Engineer: The target is an anti-sigma factor antagonist from Bacteroidaceae: MNVAIIQNGEETVAKVDGRLDTLSATELGDSLSAYTCTPQINLVLDCSGLEYISSAGLRILLMLHKSIVSKKGKFILRHLNPEVKSVFDMTGFSQILTLE

The starting antibody Fv, numbered sequentially along each chain, is: VH: QVQLQQSDAELVKPGASVKISCKASGYTFTDYRMHWAKQKPEQGLEWIGYINPYSGKTKYNEKFKGKATLTADKSSSTAYMQLNSLTSEDSAVYFCKRASPEHWGQGTTLTVSS VL: DIQMTQSPASLSVSVGETVTITCRASENIDFLVAWYQQKQGKSPQLLVYAAEYLEDGVPSRFSGSGSGTQYSLKINSLQSEDFGSYYCQHTLRLPLTFGGGTRLEIK

This is the structural model for those sequences.
């Protein structure tokens, strides 16, 4: 899994590619830890290259969401493909996370 | 308001086929999978499968492959489930469901009787 | 397939009591469990998703908890409208199997 981070105006955009599974979930959490500690961060996860998500992947997204929201930040996921989106719908994560 | 309106109860003979409809309104039909579930009297719920109304792609519980066929009509915003070679084991209430936010159809009772 | 073993199968309780319904998965389902309420003659209604999150409009007397293979639905201070059947369902992978149900009856 690859993570590329870019500042786009007020948004911090993390582009993720590949699979979000047990190992890569840990890597994603580590890559984004500095941003989840930043008060009022505006973090966007660009999921256009995200091909697969496991329960471990959902757990790390939940942890990121809780950390960011607790510090009055925004956590937004963009460009989920239909297969990954259906996992979010099926598990109820579409109601927890902000999907655009 | 999101609504899923299912077709009326059916009474059929063994060996027949039936096609249950689920008409969606209040949302963009092609944006969500449509799931189907079976509930027999005095037994629990069973997940049958889903259809992606945009592509027509389906996934089935292996238990229902060959028994159930899921289709969707984009122009009428209606999902369908056809059940073939009916036996008394197919007598149940069948539900359609959209996930997240969740909405259920009212159920369609199927009675297979000699 | 993942099997969901739900207990008890039925329970007689009085209004005001606290009820706990449990669900055991045949393998780790990693918090991906939903709980449903179904009243007689009605379709199921989602109460809890992702183990602990309440669906909008669900009273706070309902709560979900658990991890790994063991999950619970708790109803504090039971109300008359809470009688009916309850089902767990895992959402880890297809097929999305349900527990056998718990019928909650007024004592």
């Amino acid at each position: 899994m690859n993570v590329a981070i870019i500042q786009n105006g007020e948004e911090t955009v993390a582009k993720v590619d590949g699979r979000l599974d047990t190992l890569s979930a840990t890597e994603l959490g580590d890559s984004l830890s500095a941003y989840t500690c930043t008060p009022q961060i505006n973090l966007v996860l660009d999921c256009s290259g995200l091909e697969y998500i496991s329960s471990a992947g959902l757990r790390i997204l939940l942890m990121l969401h809780k950390s960011i929201v607790s510090k009055k930040g925004k956590f937004i996921l963009r460009h989920l493909n239909p297969e990954v989106k259906s996992v979010f719908d099926m598990t109820g994560f579409s109601q927890i996370l902000t999907l655009e | 308001q999101v609504q899923l309106q299912q077709s009326d109860a059916e009474l059929v003979k063994p060996g027949a086929s039936v096609k249950i409809s689920c008409k969606a309104s209040g949302y963009t039909f092609t944006d969500y999978r449509m799931h189907w579930a079976k509930q027999k009297p005095e037994q629990g719920l069973e997940w049958i499968g889903y259809i992606n109304p945009y592509s027509g792609k389906t996934k089935y519980n292996e238990k229902f492959k060959g028994k159930a066929t899921l289709t969707a009509d984009k122009s009428s915003s209606t999902a369908y489930m056809q059940l073939n070679s009916l036996t008394s084991e197919d007598s149940a209430v069948y539900f359609c469901k959209r996930a997240s936010p969740e909405h259920w159809g009212q159920g369609t009772t199927l009675t297979v009787s000699s | 397939d993942i099997q969901m073993t739900q207990s008890p199968a039925s329970l007689s309780v009085s209004v005001g009591e606290t009820v706990t319904i449990t669900c055991r998965a045949s393998e780790n389902i990693d918090f991906l469990v939903a709980w449903y309420q179904q009243k007689q003659g009605k379709s199921p209604q989602l109460l809890v998703y992702a183990a602990e999150y309440l669906e909008d409009g669900v009273p706070s007397r309902f709560s979900g908890s658990g991890s790994g293979t063991q999950y619970s639905l708790k109803i504090n201070s039971l109300q008359s409208e809470d009688f009916g059947s309850y089902y767990c369902q895992h959402t880890l992978r297809l097929p999305l199997t349900f527990g056998g149900g718990t019928r909650l009856e007024i004592k």

Analyst: All structures and binding effects here are computed predictions, not laboratory measurements.

Engineer: What does light L32A/Y53S do?

Analyst: Light L32 rests against target S55, L58 and T91, while light Y53 lies on target L62 and I96 and hydrogen-bonds to K66. The candidate is predicted to bind far worse than the start. No reliable pose emerges. Shrinking both side chains probably removes too much hydrophobic contact, though their effects can't be separated.

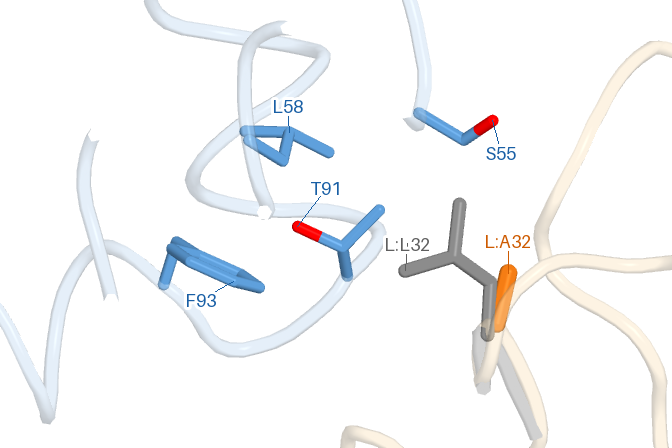
Light L32A overlaid on the earlier pose, with the old side chain gray, the new one orange, and target S55, L58, T91 and F93 blue. Here and below, any dashes link polar atoms that lie close in one sampled model; the text counts only contacts that most of the models share.

Engineer: What about heavy D31M with light D30N?

Analyst: Heavy D31 only grazes target K85. Light D30 hydrogen-bonds to target S55 and forms a salt bridge with R59. The modelled interaction gets weaker than in the starting design. The methionine gains no contact, and the asparagine hydrogen-bonds to both S55 and R59 but has no charge, so the lost salt bridge is a likely cost.

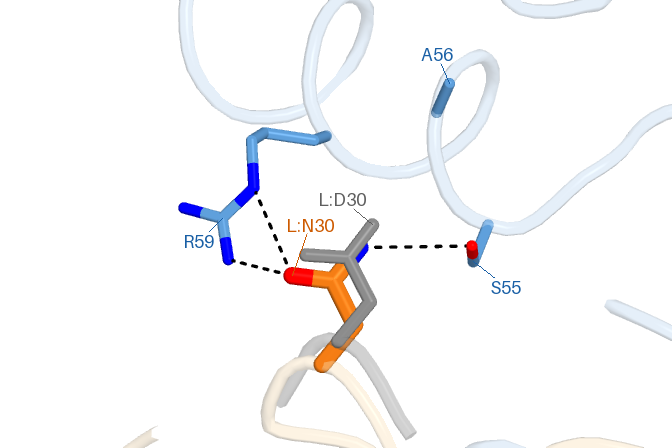
Light D30N beside target S55, A56 and R59.

Engineer: And heavy R33H with light Y53K?

Analyst: Heavy R33 hydrogen-bonds to the backbone of target P82 and leans on S86, and light Y53 meets target L62, K66 and I96. This pair underperforms the start in silico. The histidine hardly reaches P82 and S86, and the lysine keeps only I96. Replacing an aromatic ring with a positive charge near target K66 may be the trouble.

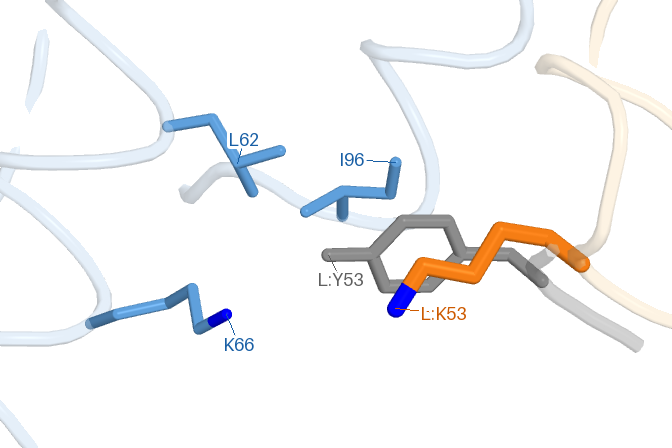
Light Y53K with target L62, K66 and I96.

Engineer: How does heavy Y54G with light A50Y fare?

Analyst: Heavy Y54 has no stable target contact, and light A50, in CDR-L2, just brushes target T91, F93 and I96. The candidate is predicted to bind better and becomes the best design so far. The new tyrosine packs against target L62 and F93, although light F31 loses target R59 and F93, and light L32 loses target L58. The ring plausibly covers this hydrophobic patch better than alanine. The glycine makes no steady contact, but could contribute indirectly.

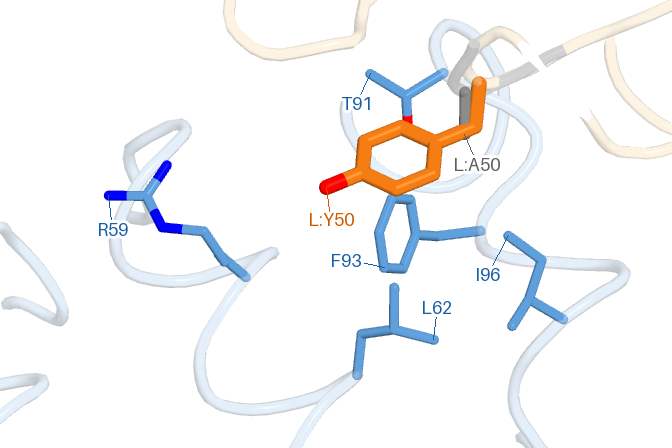
Light A50Y among target R59, L62, T91, F93 and I96.

Engineer: With both carried forward, what comes of heavy A99H with light L94W?

Analyst: Heavy A99, in CDR-H3, sits against target D89, and light L94, in CDR-L3, skims target M90. The modelled interaction gets much weaker. There is no dependable pose to read contacts from, so crowding by two larger rings is only a guess.

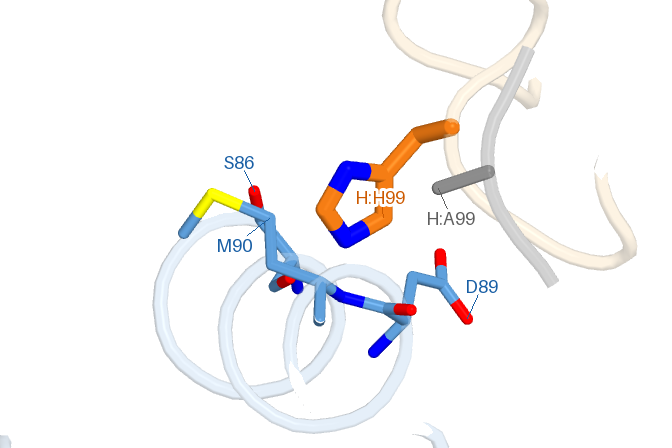
Heavy A99H overlaid on the earlier pose, with target S86, D89 and M90.

Engineer: What happens with light Y49F/L96Y?

Analyst: Light Y49, a framework residue, lies across target G92, Q95 and I96, and light L96 now has only marginal contact with target M90. The candidate falls far behind the best design so far in silico. Yet the phenylalanine keeps all three partners, the new tyrosine packs against M90, and heavy R33 gains a hydrogen bond to target S86. The contacts don't explain this loss.

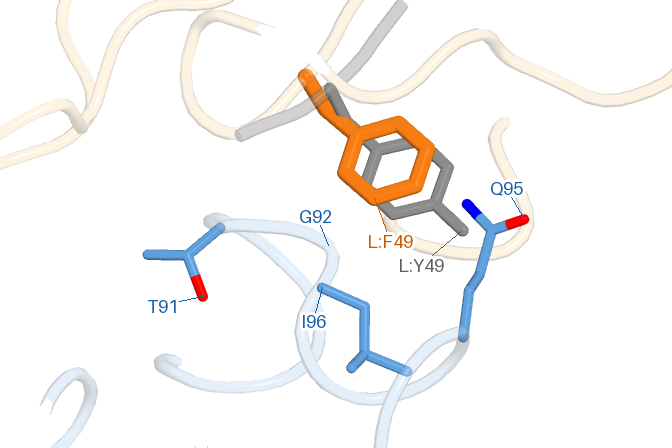
Light Y49F with target T91, G92, Q95 and I96.

Engineer: And heavy Y32K with light Y49H?

Analyst: Heavy Y32 is at the fringe of target K85 and D89, and light Y49 covers target G92, Q95 and I96. Predicted binding is far worse. The lysine forms a salt bridge with D89 but sits near the like charge of K85. The histidine keeps G92 and I96 and hydrogen-bonds to the G92 backbone, but loses Q95. The pose also shifts, taking heavy H35 off target M90, which may add to the cost.

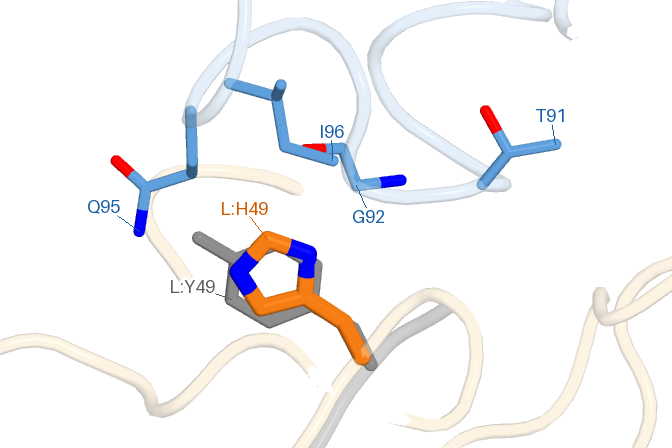
Light Y49H with target T91, G92, Q95 and I96.

Engineer: What does heavy Y32K do alone?

Analyst: It replaces the same faint contacts with target K85 and D89, and the modelled interaction is essentially unchanged, so it isn't kept. Light L96 gains packing against target M90, and the lysine's attraction to D89 may be cancelled by repulsion from K85. This points to light Y49H, alone or in combination, as the source of the previous loss.

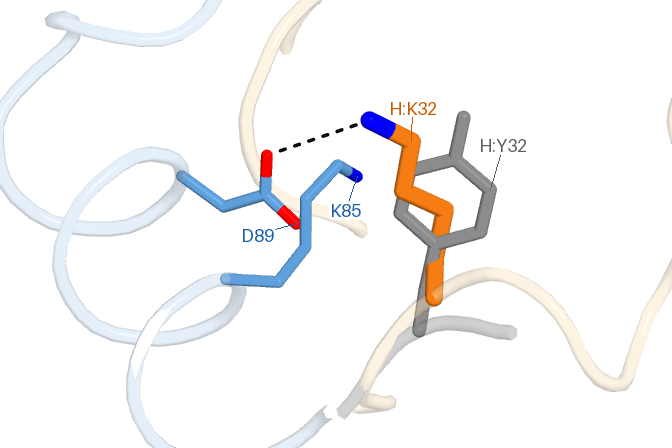
Heavy Y32K near target K85 and D89.

Engineer: And heavy R33H alone?

Analyst: In the best design so far, heavy R33 forms a salt bridge with target E83 and touches S86. The mutation outperforms that design in silico and is kept. Histidine packs against target P82 and S86 and hydrogen-bonds to E83. Heavy Y50 also gains a hydrogen bond to E83, and light L94 and L96 settle onto target M90. A shorter side chain may let the surfaces sit closer. The earlier loss with this mutation probably came from light Y53K, though the background differed too.

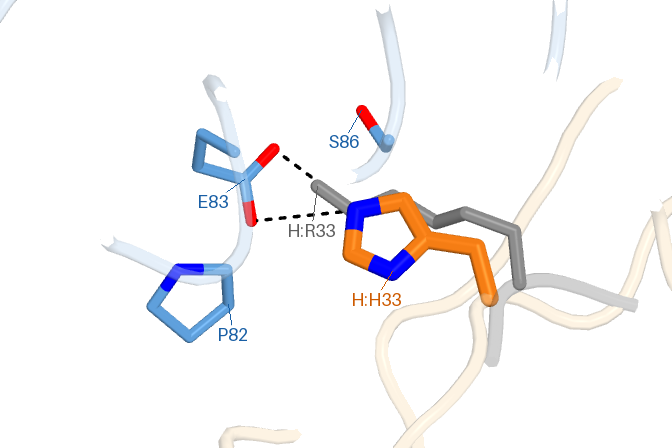
Heavy R33H with target P82, E83 and S86.

Engineer: From there, what about heavy S100I?

Analyst: Heavy S100 lies against target D89. With isoleucine, the design is predicted to bind much worse. It can't be placed reliably, perhaps because a branched, nonpolar side chain fits poorly beside that carboxylate.

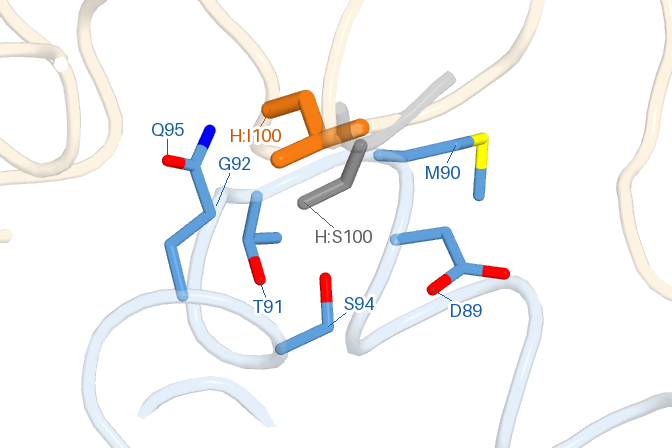
Heavy S100I with target D89, M90, T91, G92, S94 and Q95.

Engineer: How does light D30N/T91H do?

Analyst: Light D30 holds target S55 and R59, and light T91 nestles against target M90 and T91. The modelled interaction weakens sharply, leaving no trustworthy pose. Losing the negative charge and forcing a ring into the threonine's space could both contribute.

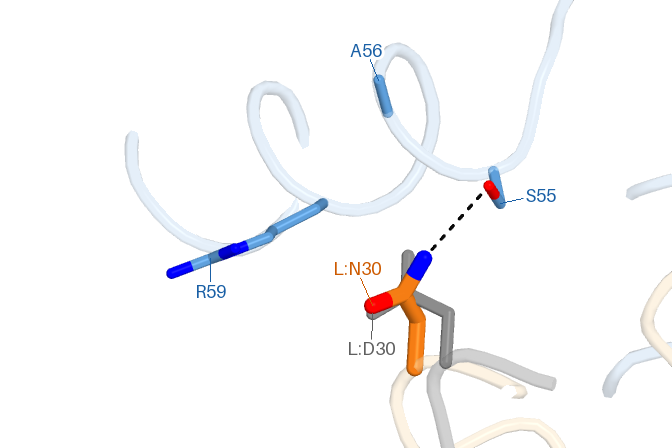
Light D30N near target S55, A56 and R59.

Engineer: What about heavy Y50I/S100R?

Analyst: Heavy Y50 hydrogen-bonds to target E83, and heavy S100 contacts target D89. The candidate underperforms by a wide margin in silico, and its pose is uncertain. Isoleucine cannot make that hydrogen bond, and arginine may be too large despite a charge that complements D89.

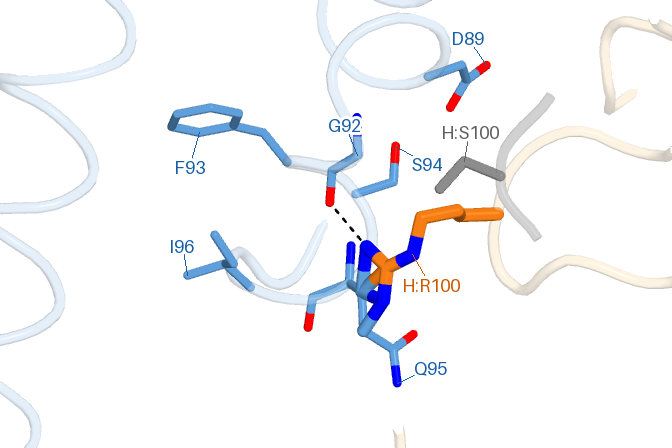
Heavy S100R with target D89, G92, F93, S94, Q95 and I96.

Engineer: And heavy H33M/A99P?

Analyst: Heavy H33 touches target P82 and S86 and hydrogen-bonds to E83, while heavy A99 rests on target D89. The modelled interaction gets stronger, making this the best design so far. Methionine retains only S86, and proline keeps D89, so the contacts don't account for the gain. Proline might stiffen CDR-H3 in a suitable shape, but neither mutation is tested alone.

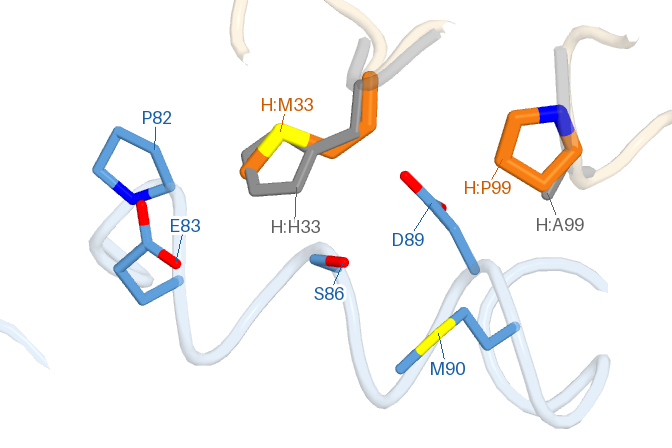
Heavy H33M/A99P with target P82, E83, S86, D89 and M90.

Engineer: Keeping those, what does heavy H35L with light T91L do?

Analyst: Both original residues press against target M90, and light T91 also meets target T91. This candidate is predicted to bind worse. Both leucines make only glancing contact. Heavy M33 and Y50 pick up M90 while light L94 and L96 lose it, suggesting that shape matters more around this methionine than added hydrophobicity.

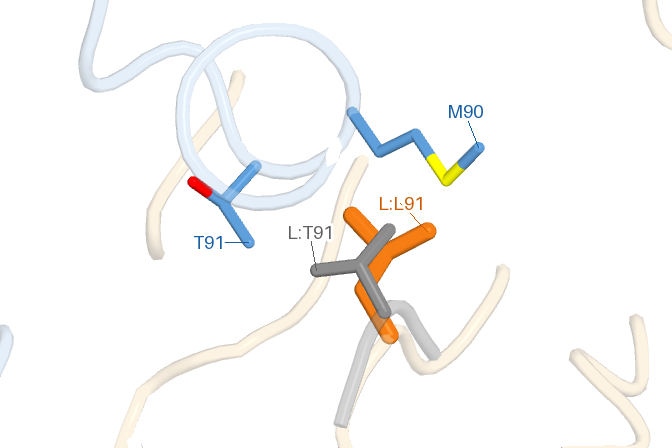
Light T91L beside target M90 and T91.

Engineer: What about heavy P99W with light L96S?

Analyst: Heavy P99 contacts target D89, and light L96 contacts target M90. In silico, the pair greatly underperforms. Tryptophan reaches both D89 and M90, but serine scarcely meets M90, and the backbone of heavy D31 loses a hydrogen bond to target K85. The bulky ring may displace its neighbours while the serine leaves M90 less covered.

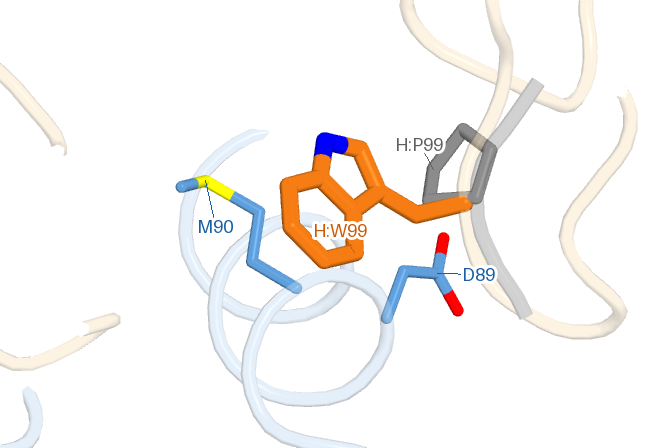
Heavy P99W with target D89 and M90.

Engineer: And light Y53N/L96S?

Analyst: Light Y53 now rests on target I96, and light L96 on target M90. The modelled interaction is weaker. Both smaller, polar replacements nearly lose their partners, and the hydrogen bond from heavy D31 to target K85 disappears again. Reduced hydrophobic packing is the likely cause.

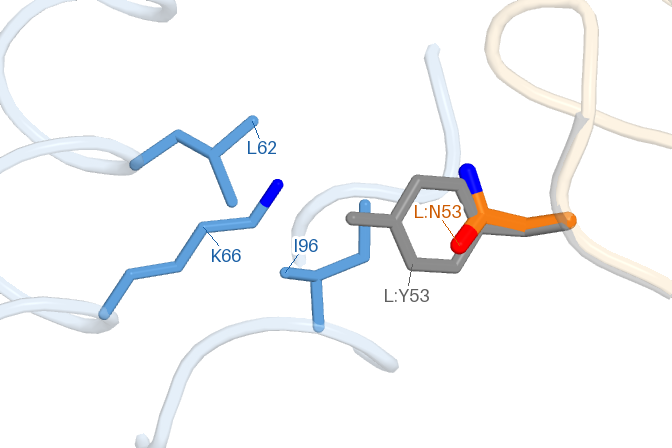
Light Y53N with target L62, K66 and I96.

Engineer: Which design comes out best overall?

Analyst: The one with heavy R33M/Y54G/A99P and light A50Y, which has a confidently modelled interface and is predicted to bind far better than the start: VH: QVQLQQSDAELVKPGASVKISCKASGYTFTDYMMHWAKQKPEQGLEWIGYINPGSGKTKYNEKFKGKATLTADKSSSTAYMQLNSLTSEDSAVYFCKRPSPEHWGQGTTLTVSS VL: DIQMTQSPASLSVSVGETVTITCRASENIDFLVAWYQQKQGKSPQLLVYYAEYLEDGVPSRFSGSGSGTQYSLKINSLQSEDFGSYYCQHTLRLPLTFGGGTRLEIK

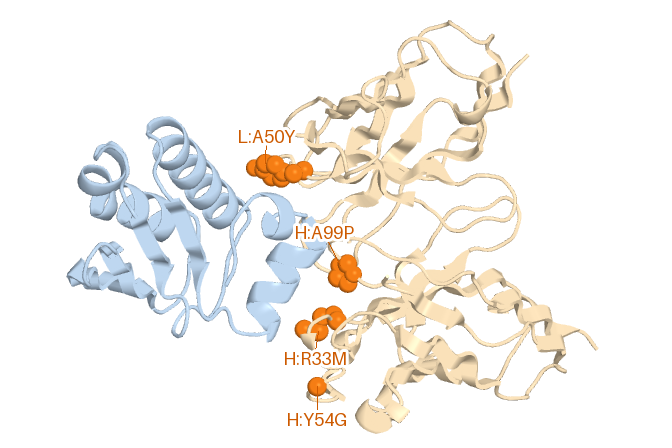
The whole final complex, with the target pale blue, the binder pale orange and side chains that differ from the start as orange spheres.

Engineer: What does this target want from a binder?

Analyst: The predictions favor covering two hydrophobic areas. Target L62, F93 and I96, with neighbouring G92 and Q95, suit tyrosines at light 49, 50 and 53. Target M90 suits a close-fitting surround of heavy H35 and light T91, L94 and L96. Nearby, light L32 supplies nonpolar bulk against target S55 and T91.

Among polar contacts, the favored design keeps a negative charge at light 30 for target R59, and hydrogen bonds between light E55 and target Q95 and between the heavy D31 backbone and target K85. It has an uncharged methionine at heavy 33 against target S86, and compact residues facing target D89: proline at heavy 99 and serine at heavy 100.

The predictions disfavor bulk at heavy 99 and 100 or light 91, replacing light Y49 or Y53, shrinking light L32 or L96, and neutralizing light D30. Most of these warnings come from paired mutations, and only heavy S100I shows its predicted cost in isolation.